# Tuning a nanobody against a DUF503 protein

The target is a DUF503 domain-containing protein from a Bacillota bacterium, and the binder is a 114-residue nanobody. All structures and binding outcomes here are computed, not measured.

Target sequence: MVIGVLEIQLYLHGVRSLKGKRSLLQPLLHKLRRKFNVSVLETGARDLWQRSEVAVVCAAATPALAHRELEAVLAFTQREPGLEISDYTLEII

Starting nanobody: QVQLVESGGGLVQVGGSLRLSCVVSGSIPHFGIVGWYRQAPGKRREMVADITSYGNTDYAGSVKGRFTISRDNAKKTSYLQMNNVKPEDTGVYYCRLLSGGSYWGQGTQVTVSS

Here is the predicted structure of the unmutated complex.
């Protein structure tokens, strides 16, 4: 068993309030939890309007399975309108 | 440093076909997710297709059934096969790589004429 950890830095285009940020970010987090077998939370930049740091964690039988799941999460996130992935890290432990 | 070079753009007639290529060079930890995006004049850049390092693909609804994304891992290259092109497919096509970071190509122009 391995643990995969994906950390995503997001830029949120055109957001002008924390309420606006939540309206864009919370649907993404909800979709990720429903579509993938992962734990998801915002881990940083919570007080910034146009930035978010999000962690995604999975347990998998092998490193390849963990990488495949987390790469699918990354691809799904990149497809969300209004969000831009500015950076990420992916680690298997 | 990482460099993405798109090629294969040009003029194509409505209903015709065109194949775009994106070649990745430079030092990357792995040949990760490749996405193809396009931008028409006056519009936002939109995702057209992407492909994971495991070969899983997804497509925008407007191109599904007409475009096919593929990859050649040995050559660090992605292809976008565009079939049955329509006037709304006109724009600049960009490839994007997610591989320990986010990288973009310079774009290649596709123009669909009647």
């Amino acid at each position: 068993m391995v643990i995969g950890v994906l950390e995503i830095q997001l830029y949120l285009h055109g957001v002008r309030s924390l309420k606006g940020k939540r309206s864009l970010l919370q649907p993404l987090l909800h979709k990720l939890r429903r579509k993938f077998n992962v734990s998801v939370l915002e881990t940083g930049a919570r007080d910034l309007w146009q930035r978010s740091e999000v962690a995604v964690v999975c347990a998998a039988a092998t490193p390849a399975l963990a990488h495949r799941e987390l790469e699918a999460v990354l691809a799904f996130t990149q497809r969300e309108p209004g969000l831009e992935i500015s950076d990420y890290t992916l680690e298997i432990i | 440093q990482v460099q993405l070079v798109e090629s294969g753009g040009g003029l194509v007639q409505v209903g015709g076909s065109l194949r775009l290529s994106c070649v990745v060079s430079g030092s990357i930890p792995h040949f990760g997710i490749v996405g193809w995006y396009r931008q028409a004049p006056g519009k936002r850049r939109e995702m057209v297709a992407d492909i994971t390092s495991y070969g899983n693909t997804d497509y925008a609804g407007s191109v599904k059934g007409r475009f096919t994304i593929s990859r050649d891992n040995a050559k660090k290259t992605s292809y976008l096969q565009m079939n049955n092109v329509k006037p709304e497919d006109t724009g600049v096509y960009y490839c994007r790589l997610l591989s320990g970071g986010s990288y973009w190509g310079q774009g290649t122009q596709v123009t669909v004429s009647s």

Residues are numbered sequentially along each chain, not by an antibody scheme, and mutations are always in the binder.

The starting design sits across a target helix and the strand beside it. On the helix, the binder's I33 (CDR1) rests against E71, L74 and A75. In CDR2, S53 hydrogen-bonds to target E71, Y54 lies against target H67 and R68, and D50 and D58 form salt bridges with target R79. Framework residues Y37 and M47 meet target Q78 and R79, respectively. CDR3 reaches the strand, where R96 bonds to the backbone of target I85, and the backbone of L98, S99 and G100 bonds to target Y88. This design is the first lead.

## Y54L/D58Y/L98H

Y54 hydrogen-bonds to target H67 and A64, D58 pairs with target R79, and L98 lies against target L74, Q78 and Y88. Changing all three yields a much looser predicted binder, with no reliable pose. Putting polar histidine on a largely hydrophobic patch may hurt, but the effects cannot be separated.

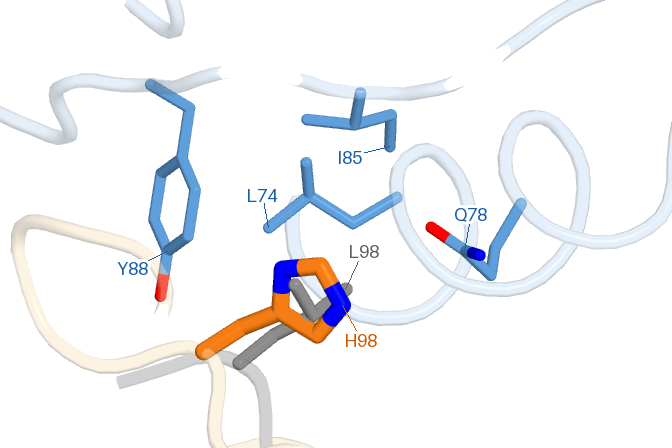
L98H near target L74, Q78, I85 and Y88, with the old side chain gray, the new one orange and the target blue. The close-ups each come from a single predicted structure, whose polar contacts are dashed; the description keeps to bonds found in a majority of the models.

## I33K/D58E/S99A

I33 covers target E71, L74 and A75, D58 pairs with target R79, and the S99 backbone bonds to target Y88. This mutant is predicted to bind far more weakly than the current lead, and its placement is uncertain. A charged lysine against the target's nonpolar L74 and A75 is a plausible cause.

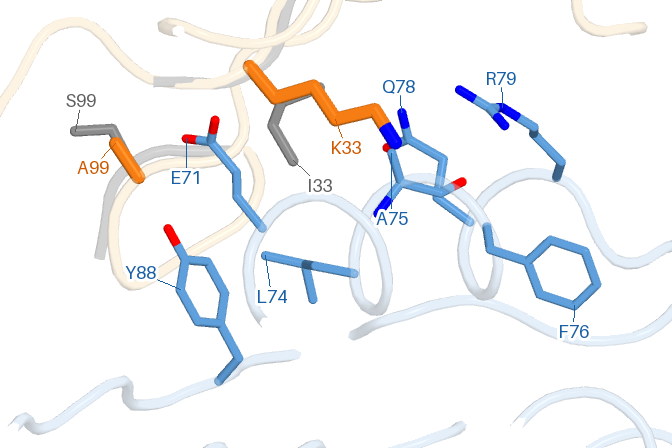
I33K and S99A laid onto the earlier pose, near target E71, L74, A75 and Y88.

## D58G

D58 is one of the acids engaging target R79. Introducing glycine is expected to raise binding. G58 hardly reaches that arginine, but the binder's N56 now hydrogen-bonds to it, and D50 replaces R96 in bonding to target Q78. The second salt bridge seems dispensable when neighbors can rearrange. D58G is carried forward.

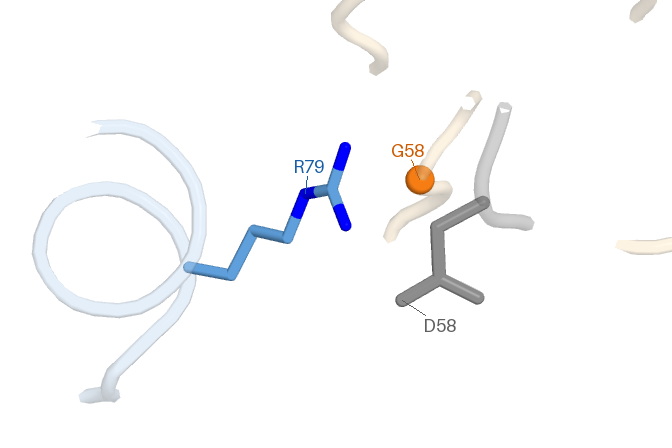
D58G beside target R79.

## Y54I/N56T/L98M

Y54 meets target H67 and R68, N56 bonds to target R79, and L98 contacts target L74 and Y88. The mutant should bind much less avidly than the current lead. No credible pose emerges. Isoleucine cannot make tyrosine's side-chain hydrogen bond, though either other mutation could also be responsible.

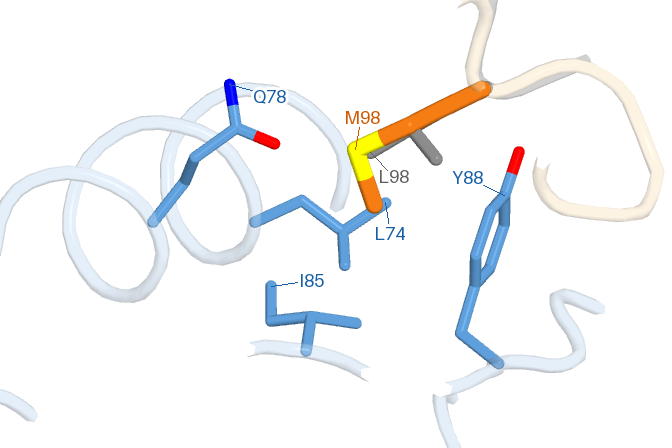
L98M near target L74, Q78, I85 and Y88.

## H30N/S53Y/L98F

H30 in CDR1 hydrogen-bonds to target H67, S53 to target E71, and L98 rests on target L74 and Y88. These mutations render the binder far less potent in the prediction, leaving no dependable pose. Two new aromatic rings may crowd sites that held smaller side chains.

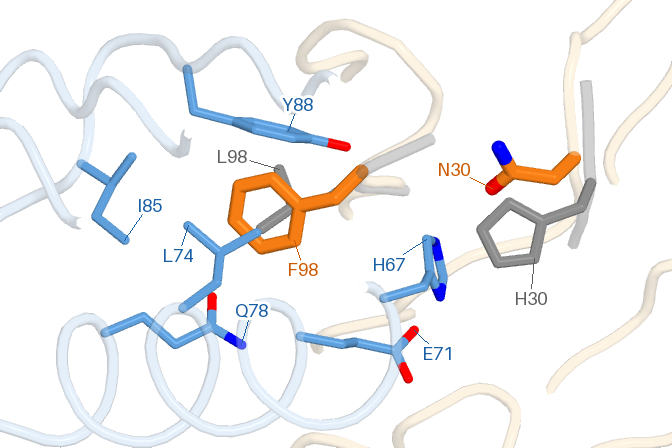
L98F and H30N near target H67, E71, L74 and Y88.

## R96N/S99Y/G101A

In CDR3, R96 bonds to the backbone of target I85, the S99 backbone bonds to target Y88, and G101 grazes that tyrosine. The short version: likely better binding.

The new side chains make only light contact, and several hydrogen bonds disappear. However, L98 now packs against target I85, and G100 gains a backbone-to-backbone bond with target Y88. The loop may sit better along the strand, although no single mutation can take credit. This mutant becomes the current lead.

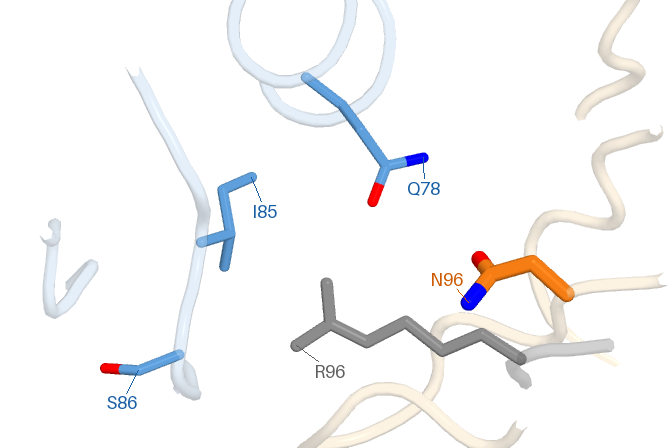
R96N near target Q78, I85 and S86.

## I33V/N56E/S102G

I33 spans target E71, L74 and A75, N56 brushes target R68, and S102 lightly touches target Q78, I85 and S86. The combination yields a looser predicted binder.

E56 gains a salt bridge to target R68, but V33 keeps only target E71, G102 makes no steady contact, and G100 loses a bond to target Y88. Glycine may leave CDR3 too flexible.

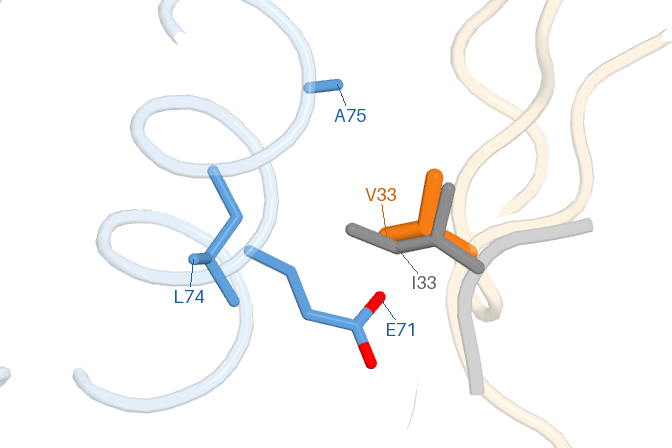
I33V near target E71, L74 and A75.

## Y54K/N56L/Y99Q

Y54 lies across target H67, R68 and E71, while N56 and Y99 just reach target R68 and Y88, respectively. This mutant is predicted to bind far more weakly than the current lead and has no trustworthy pose. Lysine beside the target's positive R68 could be repulsive.

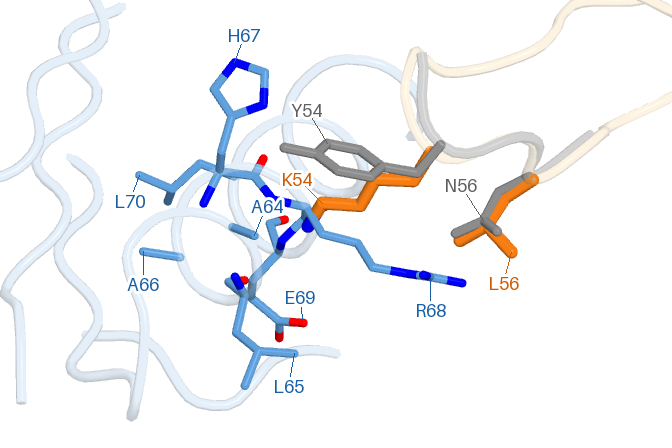
Y54K and N56L laid onto the earlier pose, near target A64, H67 and R68.

## D50E/L98Q/S102A

D50 pairs with target R79, L98 contacts target I85 and Y88, and S102 skims the strand. Introducing these mutations is expected to lower binding sharply, and the pose becomes unreliable. Glutamine may suit the hydrophobic patch poorly, and a longer acid could misalign the salt bridge.

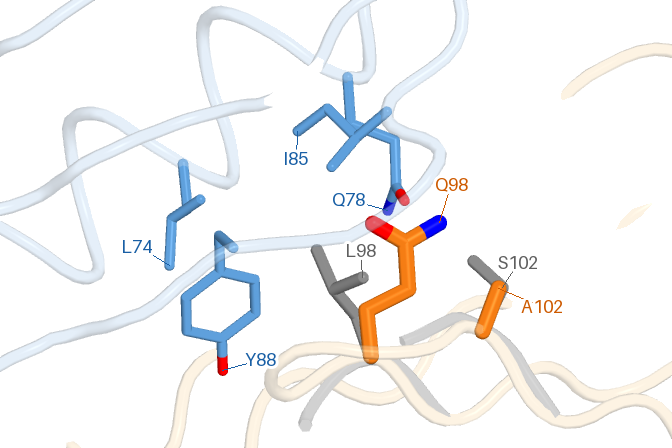
L98Q and S102A laid onto the earlier pose, near target L74, Q78, I85 and Y88.

## D50I/S53Y/N96H

D50 pairs with target R79, S53 bonds to target E71 through backbone and side chain, and N96 grazes target Q78. The mutant should bind much less avidly than the current lead.

I50 packs against target A75 and R79 but cannot form a salt bridge, Y53 keeps only the backbone bond, and H96 adds little. Y54 also loses its bond to target H67. Extra packing apparently cannot replace these polar contacts.

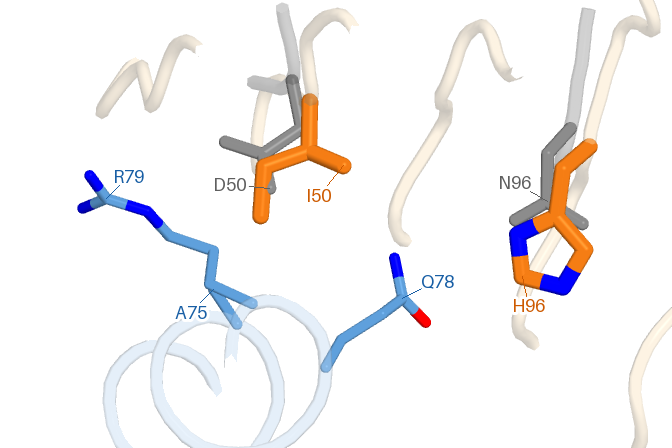
D50I and N96H near target A75, Q78 and R79.

## Y99N

Y99 makes only glancing contact with target Y88. Asparagine renders the binder less potent in the prediction. N99 touches that residue just as lightly, and Y54 loses its packing on target E71. The local contacts do not explain the decline.

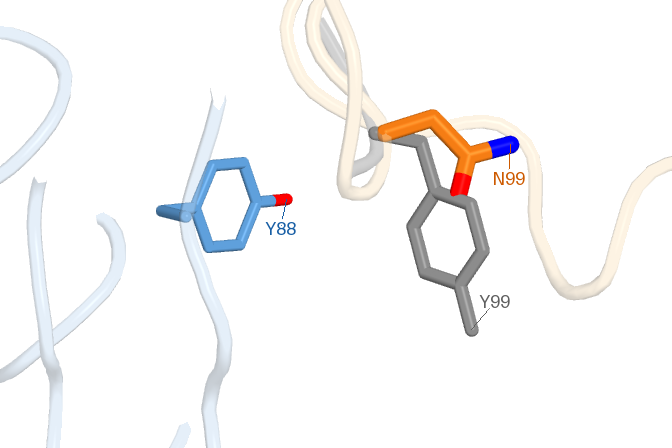
Y99N beside target Y88.

## G32D/S53A/Y54P

G32 sits close to target E71, S53 bonds to it, and Y54 covers target H67, R68 and E71. In short: likely much worse binding, with no convincing pose. The mutant brings an acid toward a glutamate, removes a hydroxyl and constrains CDR2 with proline, any of which could hurt.

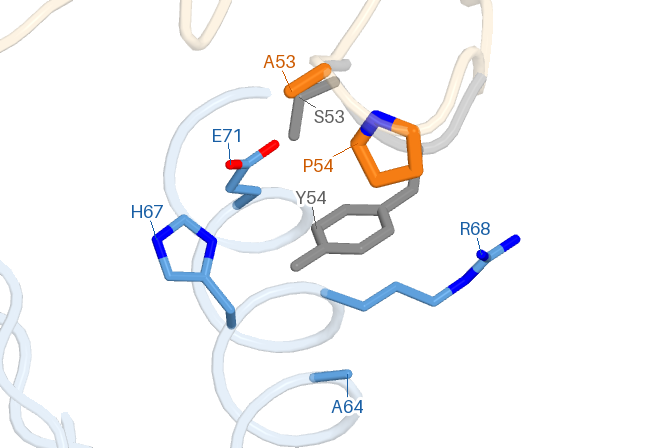
Y54P and S53A near target A64, H67, R68 and E71.

## I33Y

I33 rests on target E71, L74 and A75. Tyrosine here yields a much looser predicted binder. Y33 contacts target E71, A75 and Q78 but leaves L74, and the binder's L98 loses its packing on target Y88. Despite new hydrogen bonds, the ring seems too bulky and probably displaces its neighbors.

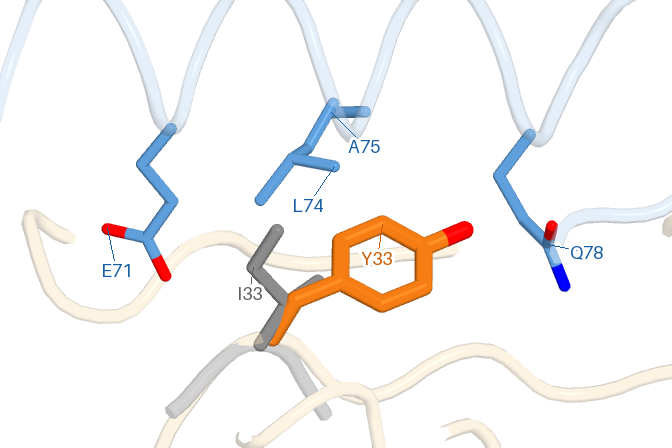
I33Y near target E71, L74, A75 and Q78.

## I33V/S53A/S102T

I33 covers target E71, L74 and A75, S53 bonds to target E71, and S102 brushes the strand. This mutant is predicted to bind far more weakly than the current lead.

V33 retains only target E71, A53 keeps only its backbone bond, and T102 scarcely touches target I85. The missing hydroxyl at 53 is a reasonable suspect, though it is not tested alone.

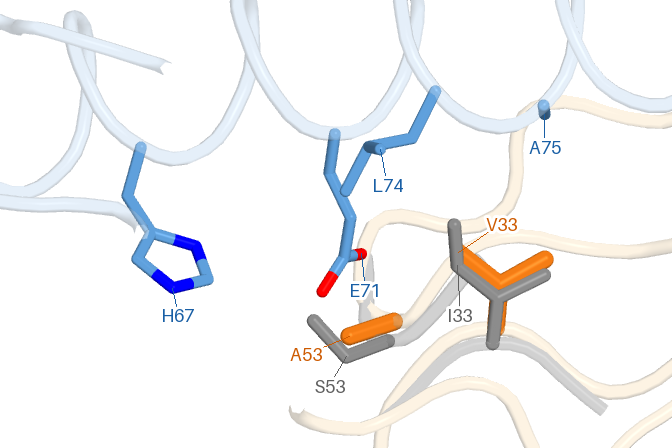
I33V and S53A near target H67, E71, L74 and A75.

## I33V/N56E/A101K

I33 contacts target E71, L74 and A75, N56 grazes target R68, and A101 just reaches target S86 and D87. Introducing these mutations is expected to raise binding.

V33 again keeps only target E71, but E56 settles against target R68 and K101 against target D87, each facing an opposite charge. H30 and S102 gain bonds to target E71 and Q78, respectively. I33V/N56E fared worse alongside S102G, so adding K101, keeping S102, or both make the difference. All three mutations are carried forward.

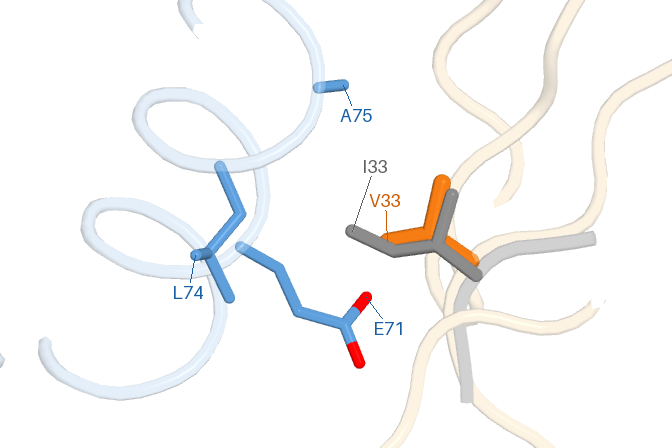
I33V near target E71, L74 and A75.

## D50Y/L98T/G100S

D50 pairs with target R79, L98 contacts target L74, I85 and Y88, and the G100 backbone bonds to target Y88. The mutant should bind much less avidly than the current lead, and it cannot be placed with confidence. Losing both the charge pair and the leucine's reach probably weakens two anchors at once.

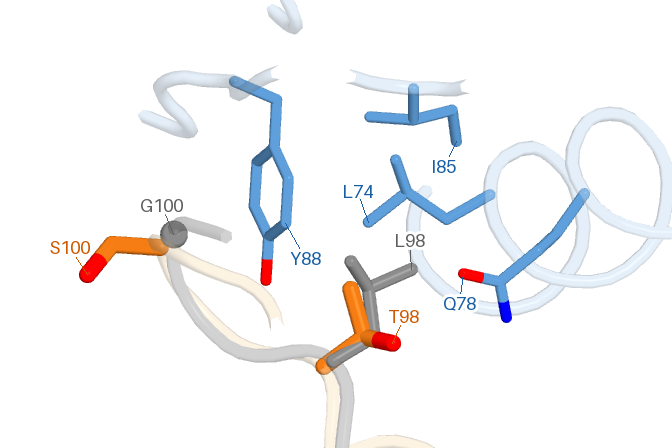
L98T and G100S laid onto the earlier pose, near target L74, Q78, I85 and Y88.

## V33I/E56N/L98F

V33 touches target E71, E56 touches target R68, and L98 lies on target L74, I85 and Y88. Reverting the first two while enlarging the third renders the binder far less potent in the prediction.

I33 regains its old contacts, but N56 leaves target R68, F98 trades target L74 for Q78, and H30 and S102 lose their new bonds. The ring may fit poorly, though the reversions cloud that reading.

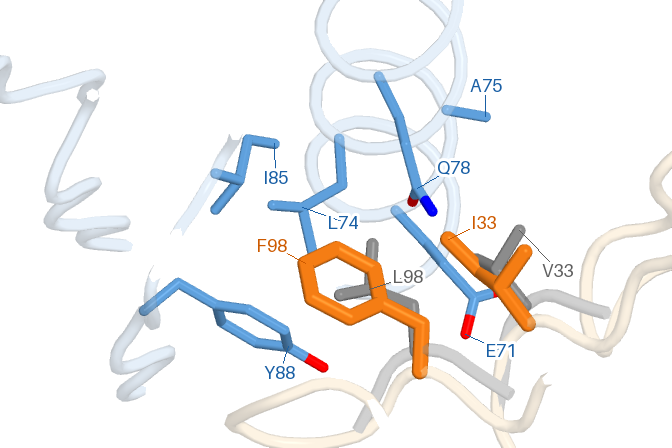
L98F and V33I near target E71, L74, A75, I85 and Y88.

## Y54H/G58E/Y99S

Y54 bonds to target H67 and packs on H67, R68 and E71, while G58 and Y99 hardly touch target R79 and Y88, respectively. The short version: likely better binding.

H54 preserves the bond to target H67 and the packing on R68. E58 lies against target R79, and the restored S99 bonds through its backbone to target Y88. V33 and L98 also gain packing, while H30 loses contacts. Histidine plausibly works as a smaller hydrogen-bonding ring, but the credit is shared. This mutant becomes the current lead.

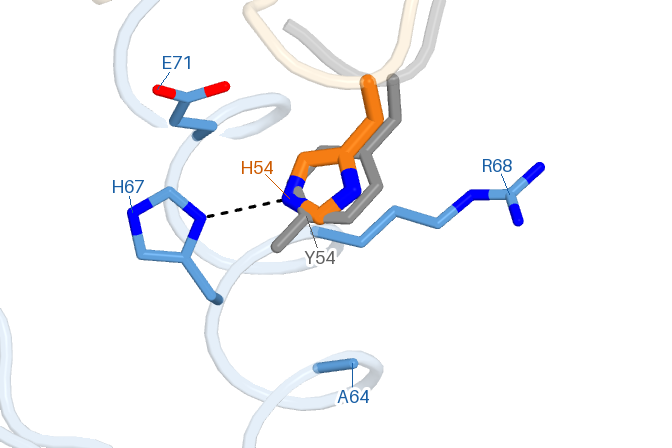
Y54H near target A64, H67, R68 and E71.

## T52N

T52 in CDR2 only brushes target E71. Asparagine yields a much looser predicted binder. N52 instead grazes target Y11, outside the established contact site, which suggests a shifted pose. Threonine may support the loop's shape, but the contacts alone do not settle this.

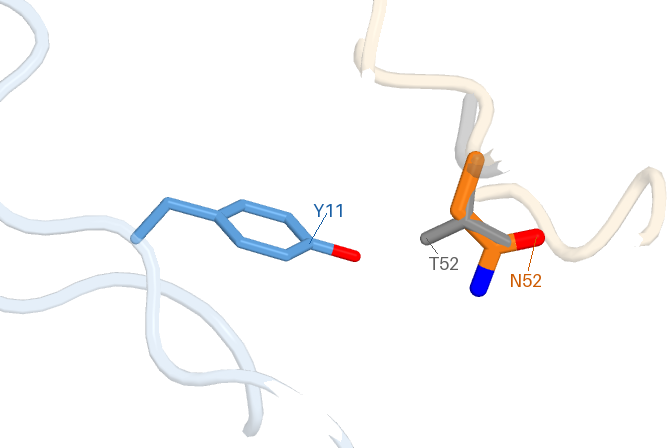
T52N near target Y11, with the old binder laid onto the new pose.

## The final design

The best design is the lead reached with Y54H/G58E/Y99S, which differs from the start by I33V/Y54H/N56E/D58E/R96N/G101K. It is predicted to bind far better than the start, with a confidently modelled interface.

Final nanobody: QVQLVESGGGLVQVGGSLRLSCVVSGSIPHFGVVGWYRQAPGKRREMVADITSHGETEYAGSVKGRFTISRDNAKKTSYLQMNNVKPEDTGVYYCNLLSGKSYWGQGTQVTVSS

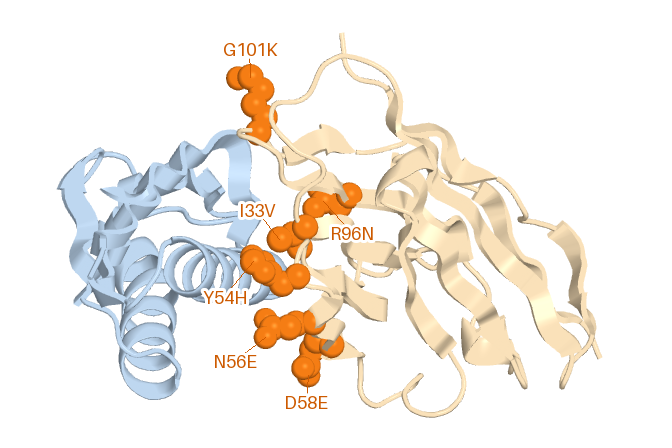
The final complex, with the target pale blue, the binder pale orange and side chains that differ from the start as orange spheres.

## What this target wants

Along the helix, the predictions favor acids facing the target's arginines: D50 toward R79 and E56 toward R68. Position 58 is more forgiving, since glycine and glutamate both appear in leads. Target E71 suits a small hydroxyl at binder position 53 and a compact aliphatic residue, valine or isoleucine, at 33. Position 54 favors a ring that can hydrogen-bond to target H67.

Toward the strand, the predictions favor leucine at 98, nestled among target L74, Q78, I85 and Y88. The backbone of S99 and G100 holds target Y88, K101 forms a salt bridge with target D87, and S102 bonds to the backbone of target I85 and S86. Binder Y37 and N96 bond to target Q78, and W104 to target E84.

The clearest things to avoid are tyrosine at 33, asparagine at 52 and, less severely, asparagine at 99, each tested alone. Every mutant replacing D50, S53 or L98 is also predicted to bind far worse. Those always carry other mutations, so keeping these residues is prudent, although their individual contributions remain unresolved.